Substitutions in a minibinder against a Pseudomonas DUF7716 protein

The target is a DUF7716 domain-containing protein from Pseudomonas.

Target sequence, possibly a single domain: MSTSDKGEIMQTFNGFEALLRHVDRLPETGWIFVEGNGDFESPSSIMAATYYLADTEVEEITLEKSKRTFVEAPTLQDIVSTLDLRPTTQQVSDYIEAVIYYRVNDDFLD

Starting minibinder: DPALKRRMQRRRLEQLERAYRIMRDLLAQHEAFVAATGLENDPDAIADRAWIVDRIAYYLRRIERVRELLQ

Modelled complex:
């Protein structure tokens, strides 16, 4: 059974760093959702935001209606993997910049 | 690496097509529910339908964009 608190409950991540620590365990499909009131072209908003993953399609529909879509789960994995190929050690700010670029340009940072 | 970006766009396309299907199925379910219950003029039912239609349009635009990038 997934949760010690209540059934297959959506996962919640307080802050972008928490989301990044989970990146290798993200599902192969679905959205990462974000609380709906922020400006998610801002690094500070992305750093501080609360993120959600649905466990079921019903939860996913509910979250899409009540939150905002942030990044597709497989896309965040791909962005992180791409940055990790760089010869330099990436900082949280580098991942945030790449996510902002993707969200603004509908394409990937080189 | 153009090959890497192409693979990323293909994975993205798969997710977007999945999301589109979910919303299309939801619209069909919503239409059947409204018809069965006579709620065609209920403001909440109208708002829900409008939301679903907007999500379908959003996903179609994103799918079209990704397909263009993959050409």
């Amino acid at each position: 059974m997934s949760t010690s608190d209540k059934g297959e409950i959506m996962q919640t991540f307080n802050g972008f760093e928490a989301l990044l620590r989970h990146v290798d365990r993200l599902p192969e499909t679905g959205w990462i959702f974000v609380e709906g009131n922020g400006d998610f072209e801002s690094p500070s908003s992305i750093m501080a935001a609360t993120y959600y993953l649905a466990d079921t399609e019903v939860e996913e529909i509910t979250l899409e209606k009540s939150k905002r879509t942030f990044v597709e789960a497989p896309t965040l994995q791909d962005i992180v993997s791409t940055l990790d190929l760089r010869p330099t050690t990436q900082q949280v700010s580098d991942y945030i910049e790449a996510v902002i670029y993707y969200r603004v340009n509908d394409d990937f940072l080189d | 690496d153009p090959a890497l970006k192409r693979r990323m766009q293909r994975r993205r396309l798969e997710q977007l097509e999945r999301a589109y299907r979910i919303m299309r199925d939801l619209l069909a379910q919503h239409e059947a529910f409204v018809a069965a219950t006579g709620l065609e003029n209920d403001p909440d039912a109208i708002a829900d339908r409008a939301w679903i239609v907007d999500r379908i349009a959003y996903y179609l635009r994103r799918i079209e964009r990704v397909r263009e990038l993959l050409q």

However plausible they seem, the structures and binding effects described here are computed, not measured.

1. Is W51→D, in the binder's second helix, likely to harm binding? Prediction: Yes, likely very harmful. W51 lies against target E64 and K65, whereas aspartate makes no lasting contact. Losing the broad ring and bringing a negative charge near E64 probably both hurt. The starting sequence remains the working design, meaning the best so far and the basis for the next comparison.

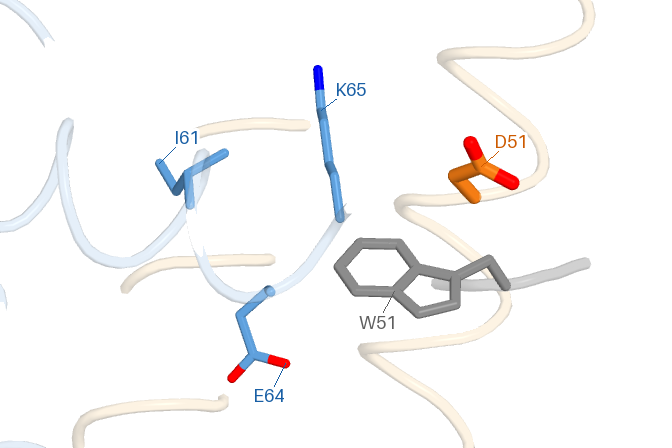
W51→D, with the old side chain in gray, the new one in orange, and target I61, E64 and K65 in blue. Throughout, dashed lines are the polar contacts of just the one model drawn; the discussion ignores those that don't recur across predictions.

2. Is it true that L4→V, in the first helix, would leave binding unaffected? Prediction: Yes, essentially unaffected. Leucine rests against target T82, which the shorter valine only grazes, so this contact seems to contribute little. The working design keeps L4.

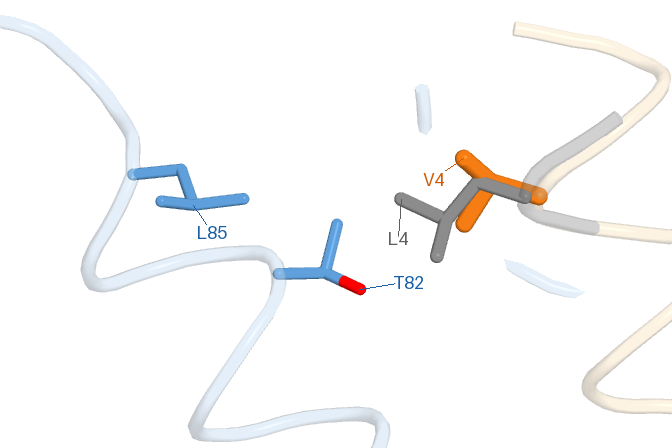
L4→V beside target T82 and L85.

3. Would Y59→T, in the second helix, tighten or loosen the grip on the target? Prediction: Neither, likely. Tyrosine lies against target W31 and E64 and hydrogen-bonds to both, while threonine has no stable partner. Binder Q15 gains contact with target T29, but the contacts do not clearly explain why the loss is tolerated. Y59 stays.

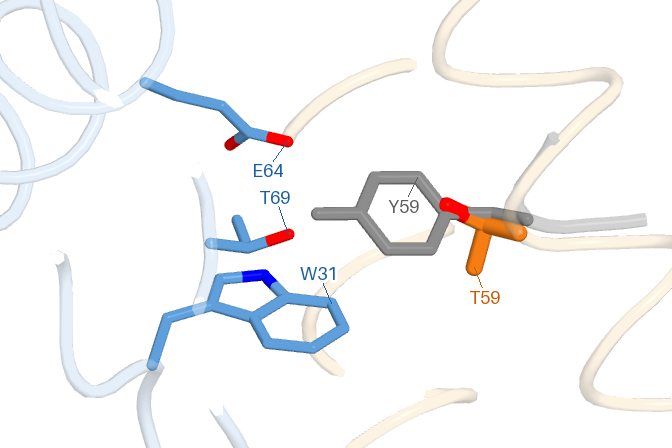
Y59→T with target W31, E64 and T69.

4. Should we prioritize M8→F when choosing which binders to make? Prediction: No particular reason; expected binding is about the same. This first-helix methionine nestles among target D78, I79 and F108. Phenylalanine misses I79 but keeps the others, suggesting that another large hydrophobic side chain can serve. It is not carried forward.

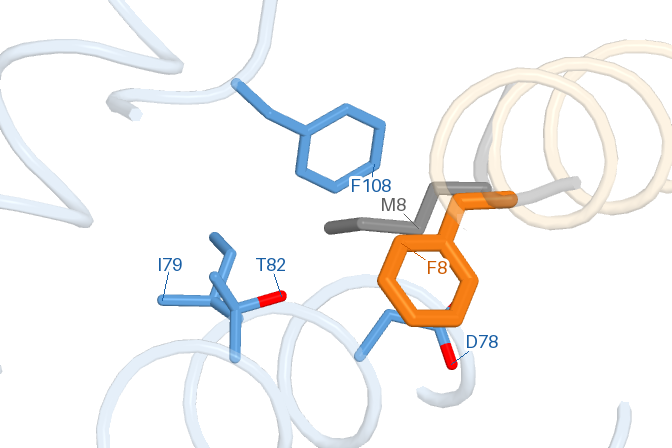
M8→F among target D78, I79, T82 and F108.

5. How does predicted affinity change with Q15→R and I22→Y, both in the first helix? Prediction: It falls sharply. Q15 touches target G30 and E72 and hydrogen-bonds to the G30 backbone; arginine shifts to P74 and T75. At binder position 22, close contact with target E57 and I61 gives way to a hydrogen bond with E57. Either larger side chain may fit poorly, and neither is kept.

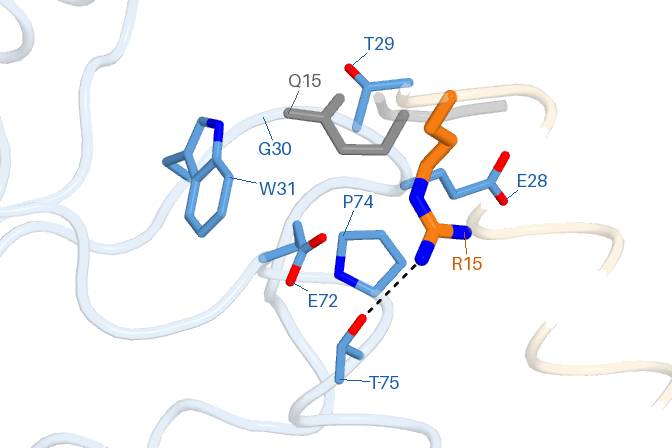
Q15→R near target G30, E72, P74 and T75.

6. Are Q9→L and R55→Q together likely to harm binding? Prediction: Yes, likely very harmful. In the first helix, leucine keeps Q9's contact with target F108 but cannot hydrogen-bond to D107. In the second, glutamine replaces R55's salt bridge to target E64 with a hydrogen bond. Binder R12 also loses its bridge to target D106. These polar losses may add up, and the pair is dropped.

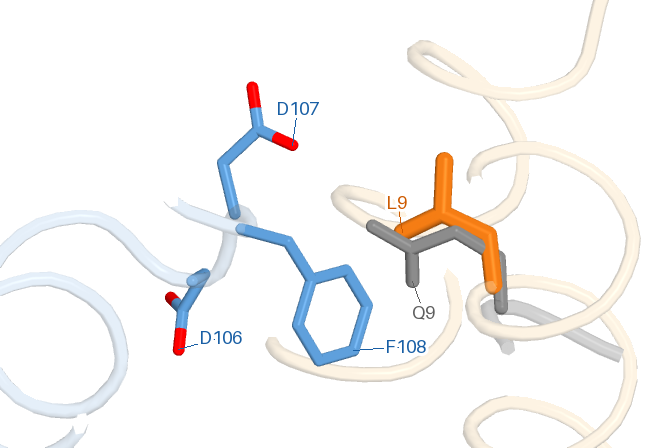
Q9→L beside target D106, D107 and F108.

7. Is it true that I22→S with D48→Q would leave binding unaffected? Prediction: No, modelled binding drops steeply. Serine hydrogen-bonds to target E57 but gives up isoleucine's hydrophobic contact with I61. In the binder's second helix, D48's salt bridge to target K65 becomes a hydrogen bond. Binder R12 and R18 also lose bridges to target E72 and E60, respectively. The cost cannot be assigned to one substitution, and both are discarded.

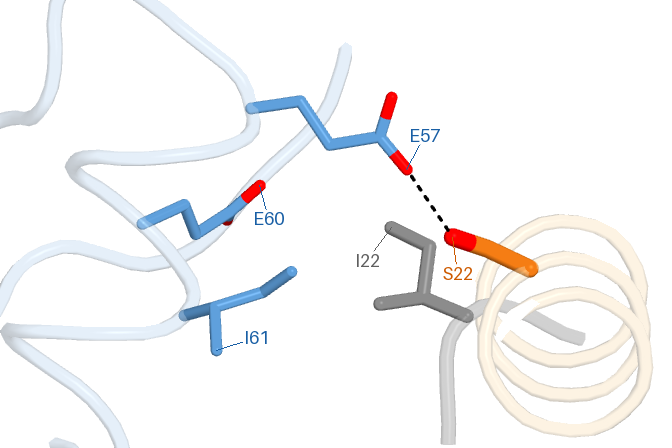
I22→S with target E57, E60 and I61.

8. Would L4→V with I22→F tighten or loosen the grip? Prediction: Loosen it. Valine again only brushes target T82. Phenylalanine meets target E57 and I61 as isoleucine does, but binder R18 loses its salt bridge to target E60. Since L4→V alone is neutral, the ring is the likelier cause, perhaps because its bulk disturbs its neighbours. The working design is unchanged.

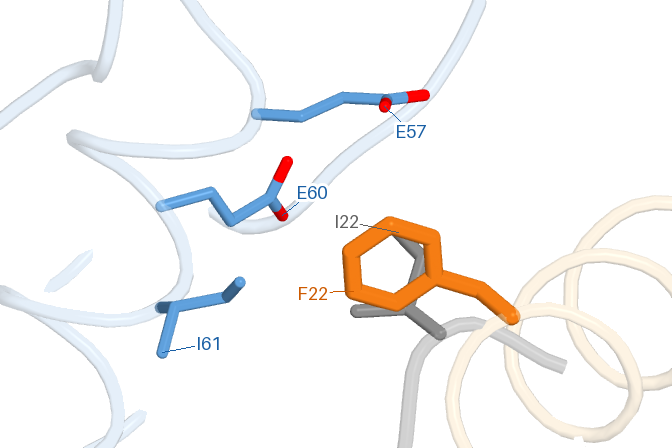
I22→F with target E57, E60 and I61.

9. Should we prioritize Q9→F? Prediction: No, deprioritize it; expected binding falls. Phenylalanine lies against target D107 and F108 but lacks glutamine's hydrogen bond to D107, and binder R12 loses its salt bridge to target E72. Together with the design containing Q9→L, this suggests that a polar side chain suits this acidic loop better. Q9 stays.

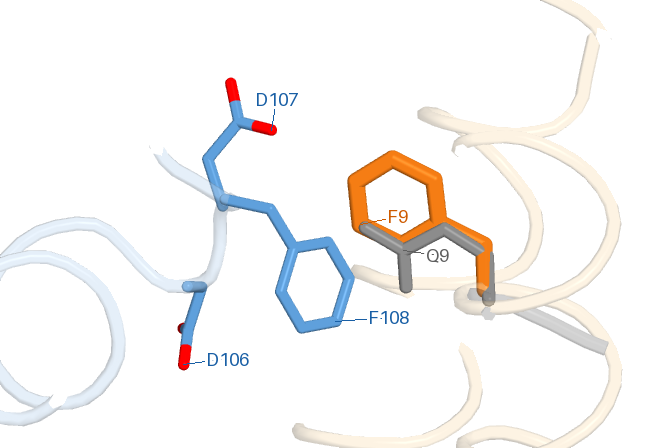
Q9→F beside target D106, D107 and F108.

10. What happens to predicted affinity with M23→F, in the first helix? Prediction: It holds steady. Methionine and phenylalanine both lean on target E64, and nothing changes elsewhere. The ring apparently finds no additional surface to cover, and the working design retains M23.

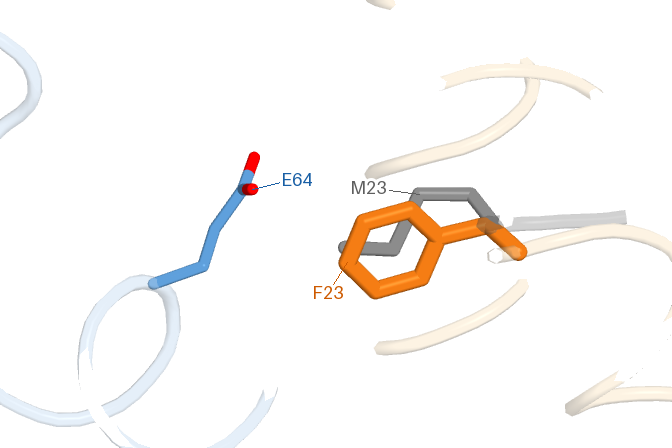
M23→F next to target E64.

11. Is Y59→N likely to harm binding? Prediction: No, likely neutral. Asparagine only skims target W31, giving up tyrosine's hydrogen bonds to W31 and E64. Binder Y58 comes into contact with target W31 and may compensate, although the similar result with threonine suggests that Y59 is simply dispensable. Asparagine is not adopted.

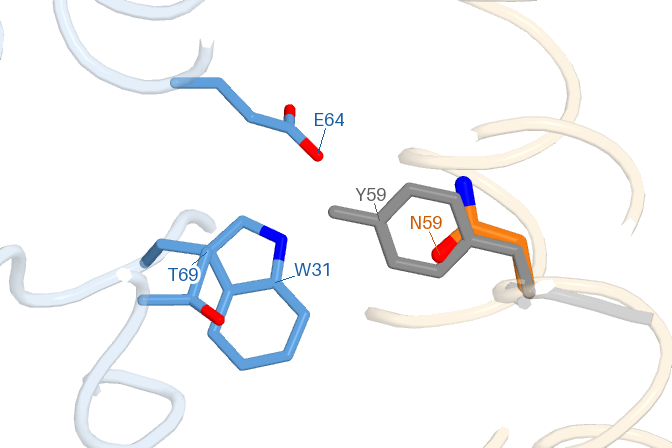
Y59→N with target W31, E64 and T69.

12. Is it true that R55→E with Y58→K, both in the second helix, would leave binding unaffected? Prediction: Yes, essentially unaffected. Glutamate puts a like charge beside target E64, where arginine forms a salt bridge, and lysine loses Y58's faint contact with target W31 and T69. Binder R62 also loses its bridges to target E72 and D106. These changes look unfavorable and do not explain the result. The starting sequence is still the working design.

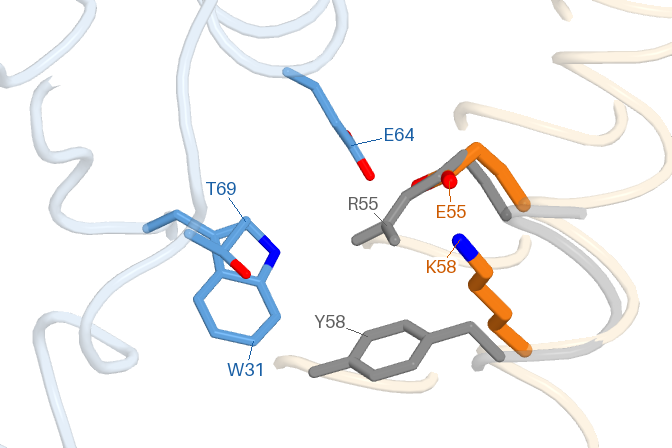
R55→E and Y58→K with target W31, E64 and T69.

13. Would R18→W with I22→L, both in the first helix, tighten or loosen the grip? Prediction: Tighten it. R18 touches target T29 and forms a salt bridge with E60; tryptophan gives up the bridge and spreads across T29, G30 and E60. Leucine keeps isoleucine's contacts with target E57 and I61 and adds E60. Binder Q15 also gains contact with target T29 and P74. Broader packing plausibly outweighs an exposed charge pair, though neither substitution is tested alone. Both enter the working design.

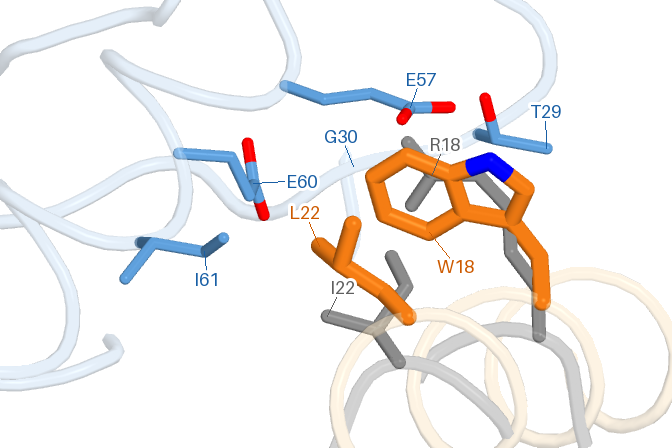
R18→W and I22→L with target T29, G30, E57, E60 and I61.

14. Should we prioritize Q15→N? Prediction: No particular reason; expected binding is about that of the new working design. The shorter amide loses snug contact with target G30 and E72, yet still touches T29 and P74 and hydrogen-bonds to the G30 backbone. That bond may matter more than side-chain length. Q15 is retained.

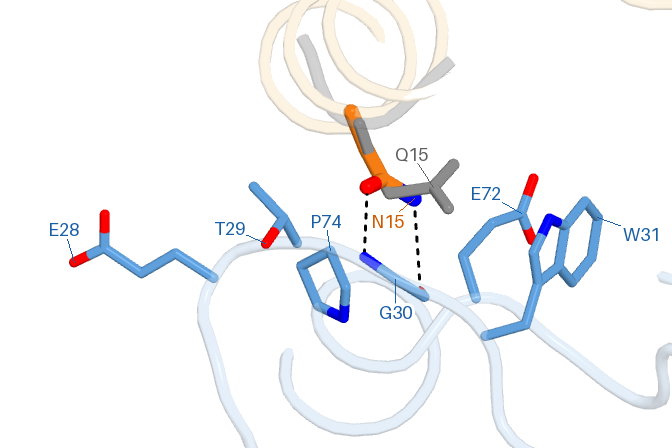
Q15→N near target T29, G30, E72 and P74.

15. How does predicted affinity respond to L4→M with R7→K? Prediction: It holds steady. Methionine trades leucine's contact with target T82 for glancing ones with T82 and L85, and lysine loses R7's marginal contact with target D78. Both first-helix positions appear peripheral, and neither substitution is kept.

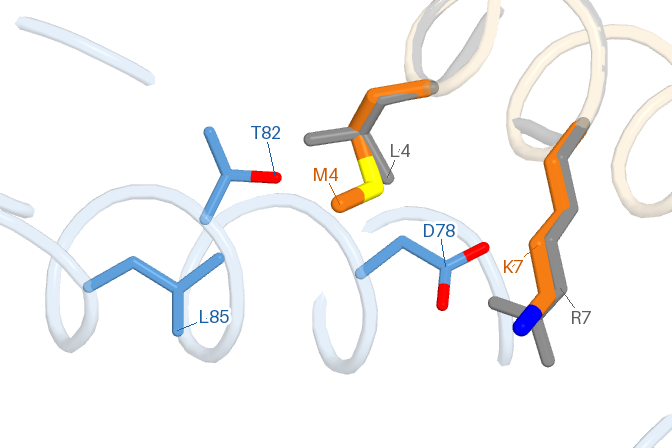
L4→M and R7→K with target D78, T82 and L85.

16. Is M8→V likely to harm binding? Prediction: Yes, likely harmful. Valine still meets target D78 and F108 but misses I79, and binder Q9 loses contact with target F108. Phenylalanine also misses I79 without penalty, so that loss alone is an unlikely explanation. More plausibly, valine fills too little space, or its branched shape suits the helix less well. M8 stays.

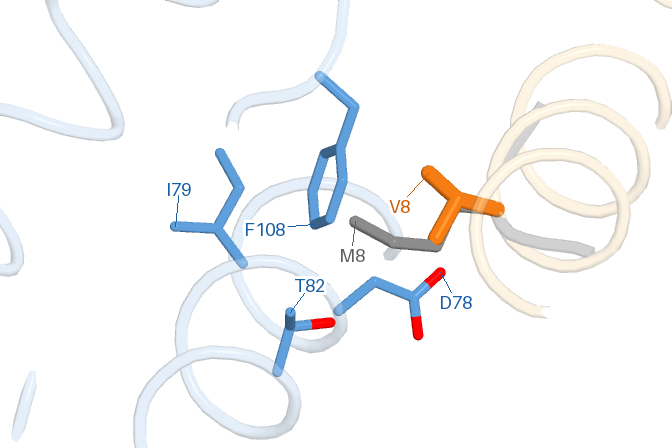
M8→V among target D78, I79, T82 and F108.

17. Is it true that L16→Y, in the first helix, would leave binding unaffected? Prediction: No, modelled binding rises. Leucine scarcely reaches target W31 and E72, whereas tyrosine settles against both and hydrogen-bonds to E72. A ring tipped with a hydroxyl seems well matched to this aromatic and acidic patch. The gain comes even though binder R12 loses its bridge to target E72 and binder Y59 its packing against target W31. Y16 joins the working design.

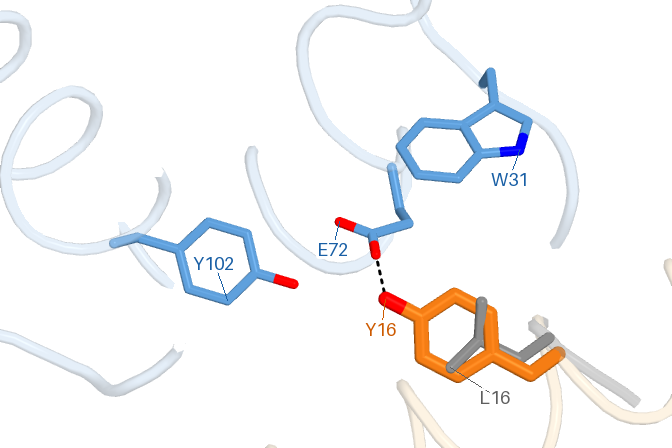
L16→Y with target W31, E72 and Y102.

18. Would R12→H with L26→Y, both in the first helix, tighten or loosen the grip? Prediction: Loosen it greatly. Histidine preserves R12's interactions with target Y102 but loses the salt bridge to D106 and the contact with F108. Binder K5 also lets go of target F108 and D110, pairing with D107 instead. Tyrosine touches target I61 just as leucine does, so the contacts point toward R12→H without isolating it. Both are set aside.

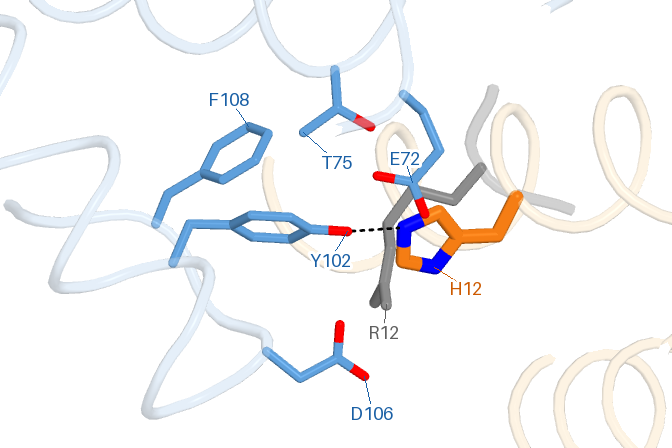
R12→H near target E72, Y102, D106 and F108.

19. Should we prioritize Q15→K with W18→F? Prediction: No, deprioritize the pair; expected binding falls sharply. Lysine lies along target G30, W31 and E72 but lacks glutamine's hydrogen bond to the G30 backbone. Phenylalanine only grazes target T29 and E57, where tryptophan covers T29, G30 and E60. Either loss could be responsible, and neither substitution is carried forward.

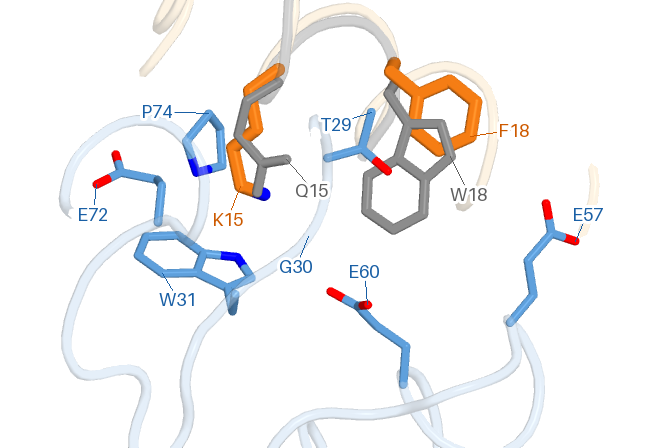
Q15→K and W18→F with target T29, G30, W31, E57, E60 and E72.

The best design overall carries L16→Y, R18→W and I22→L. It is predicted to bind better than the starting design, and its interface is modelled with confidence.

Final sequence: DPALKRRMQRRRLEQYEWAYRLMRDLLAQHEAFVAATGLENDPDAIADRAWIVDRIAYYLRRIERVRELLQ

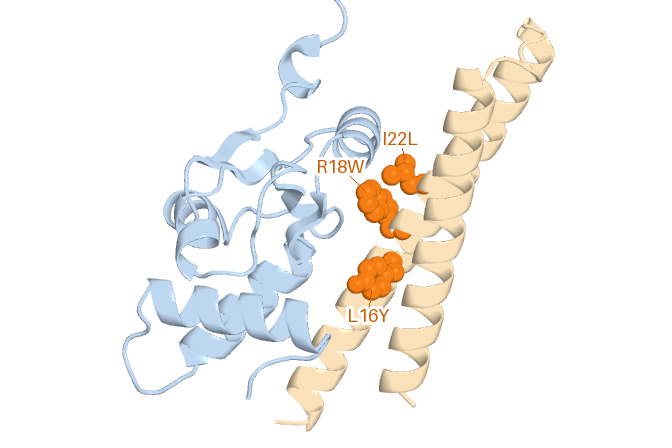
The whole final complex, with the target in pale blue, the binder in pale orange and the side chains that differ from the start as orange spheres.

What, then, does this target want from a binder? Although the site is rich in acidic residues, the predictions favor shape and coverage in the middle of the binder's first helix. That means tyrosine at 16 against target W31 and E72, and tryptophan at 18 together with leucine at 22 across target T29, G30, E57, E60 and I61. They also favor keeping W51 against target E64 and K65, and a large hydrophobic residue at binder position 8 beside target F108.

Among the binder's polar residues, they favor glutamine at 9 and, less certainly because the losses come from paired substitutions, an amide at 15 for the target's G30 backbone and arginine at 12 for target D106. Binder positions 4, 7, 23, 58 and 59 tolerate the changes tried, so a modelled contact is not always a necessary one.

The predictions argue against aspartate at binder position 51, valine at 8 and hydrophobic residues at 9. Paired substitutions also cast doubt on histidine at 12, long positive side chains at 15, phenylalanine at 18, and serine or an aromatic ring at 22.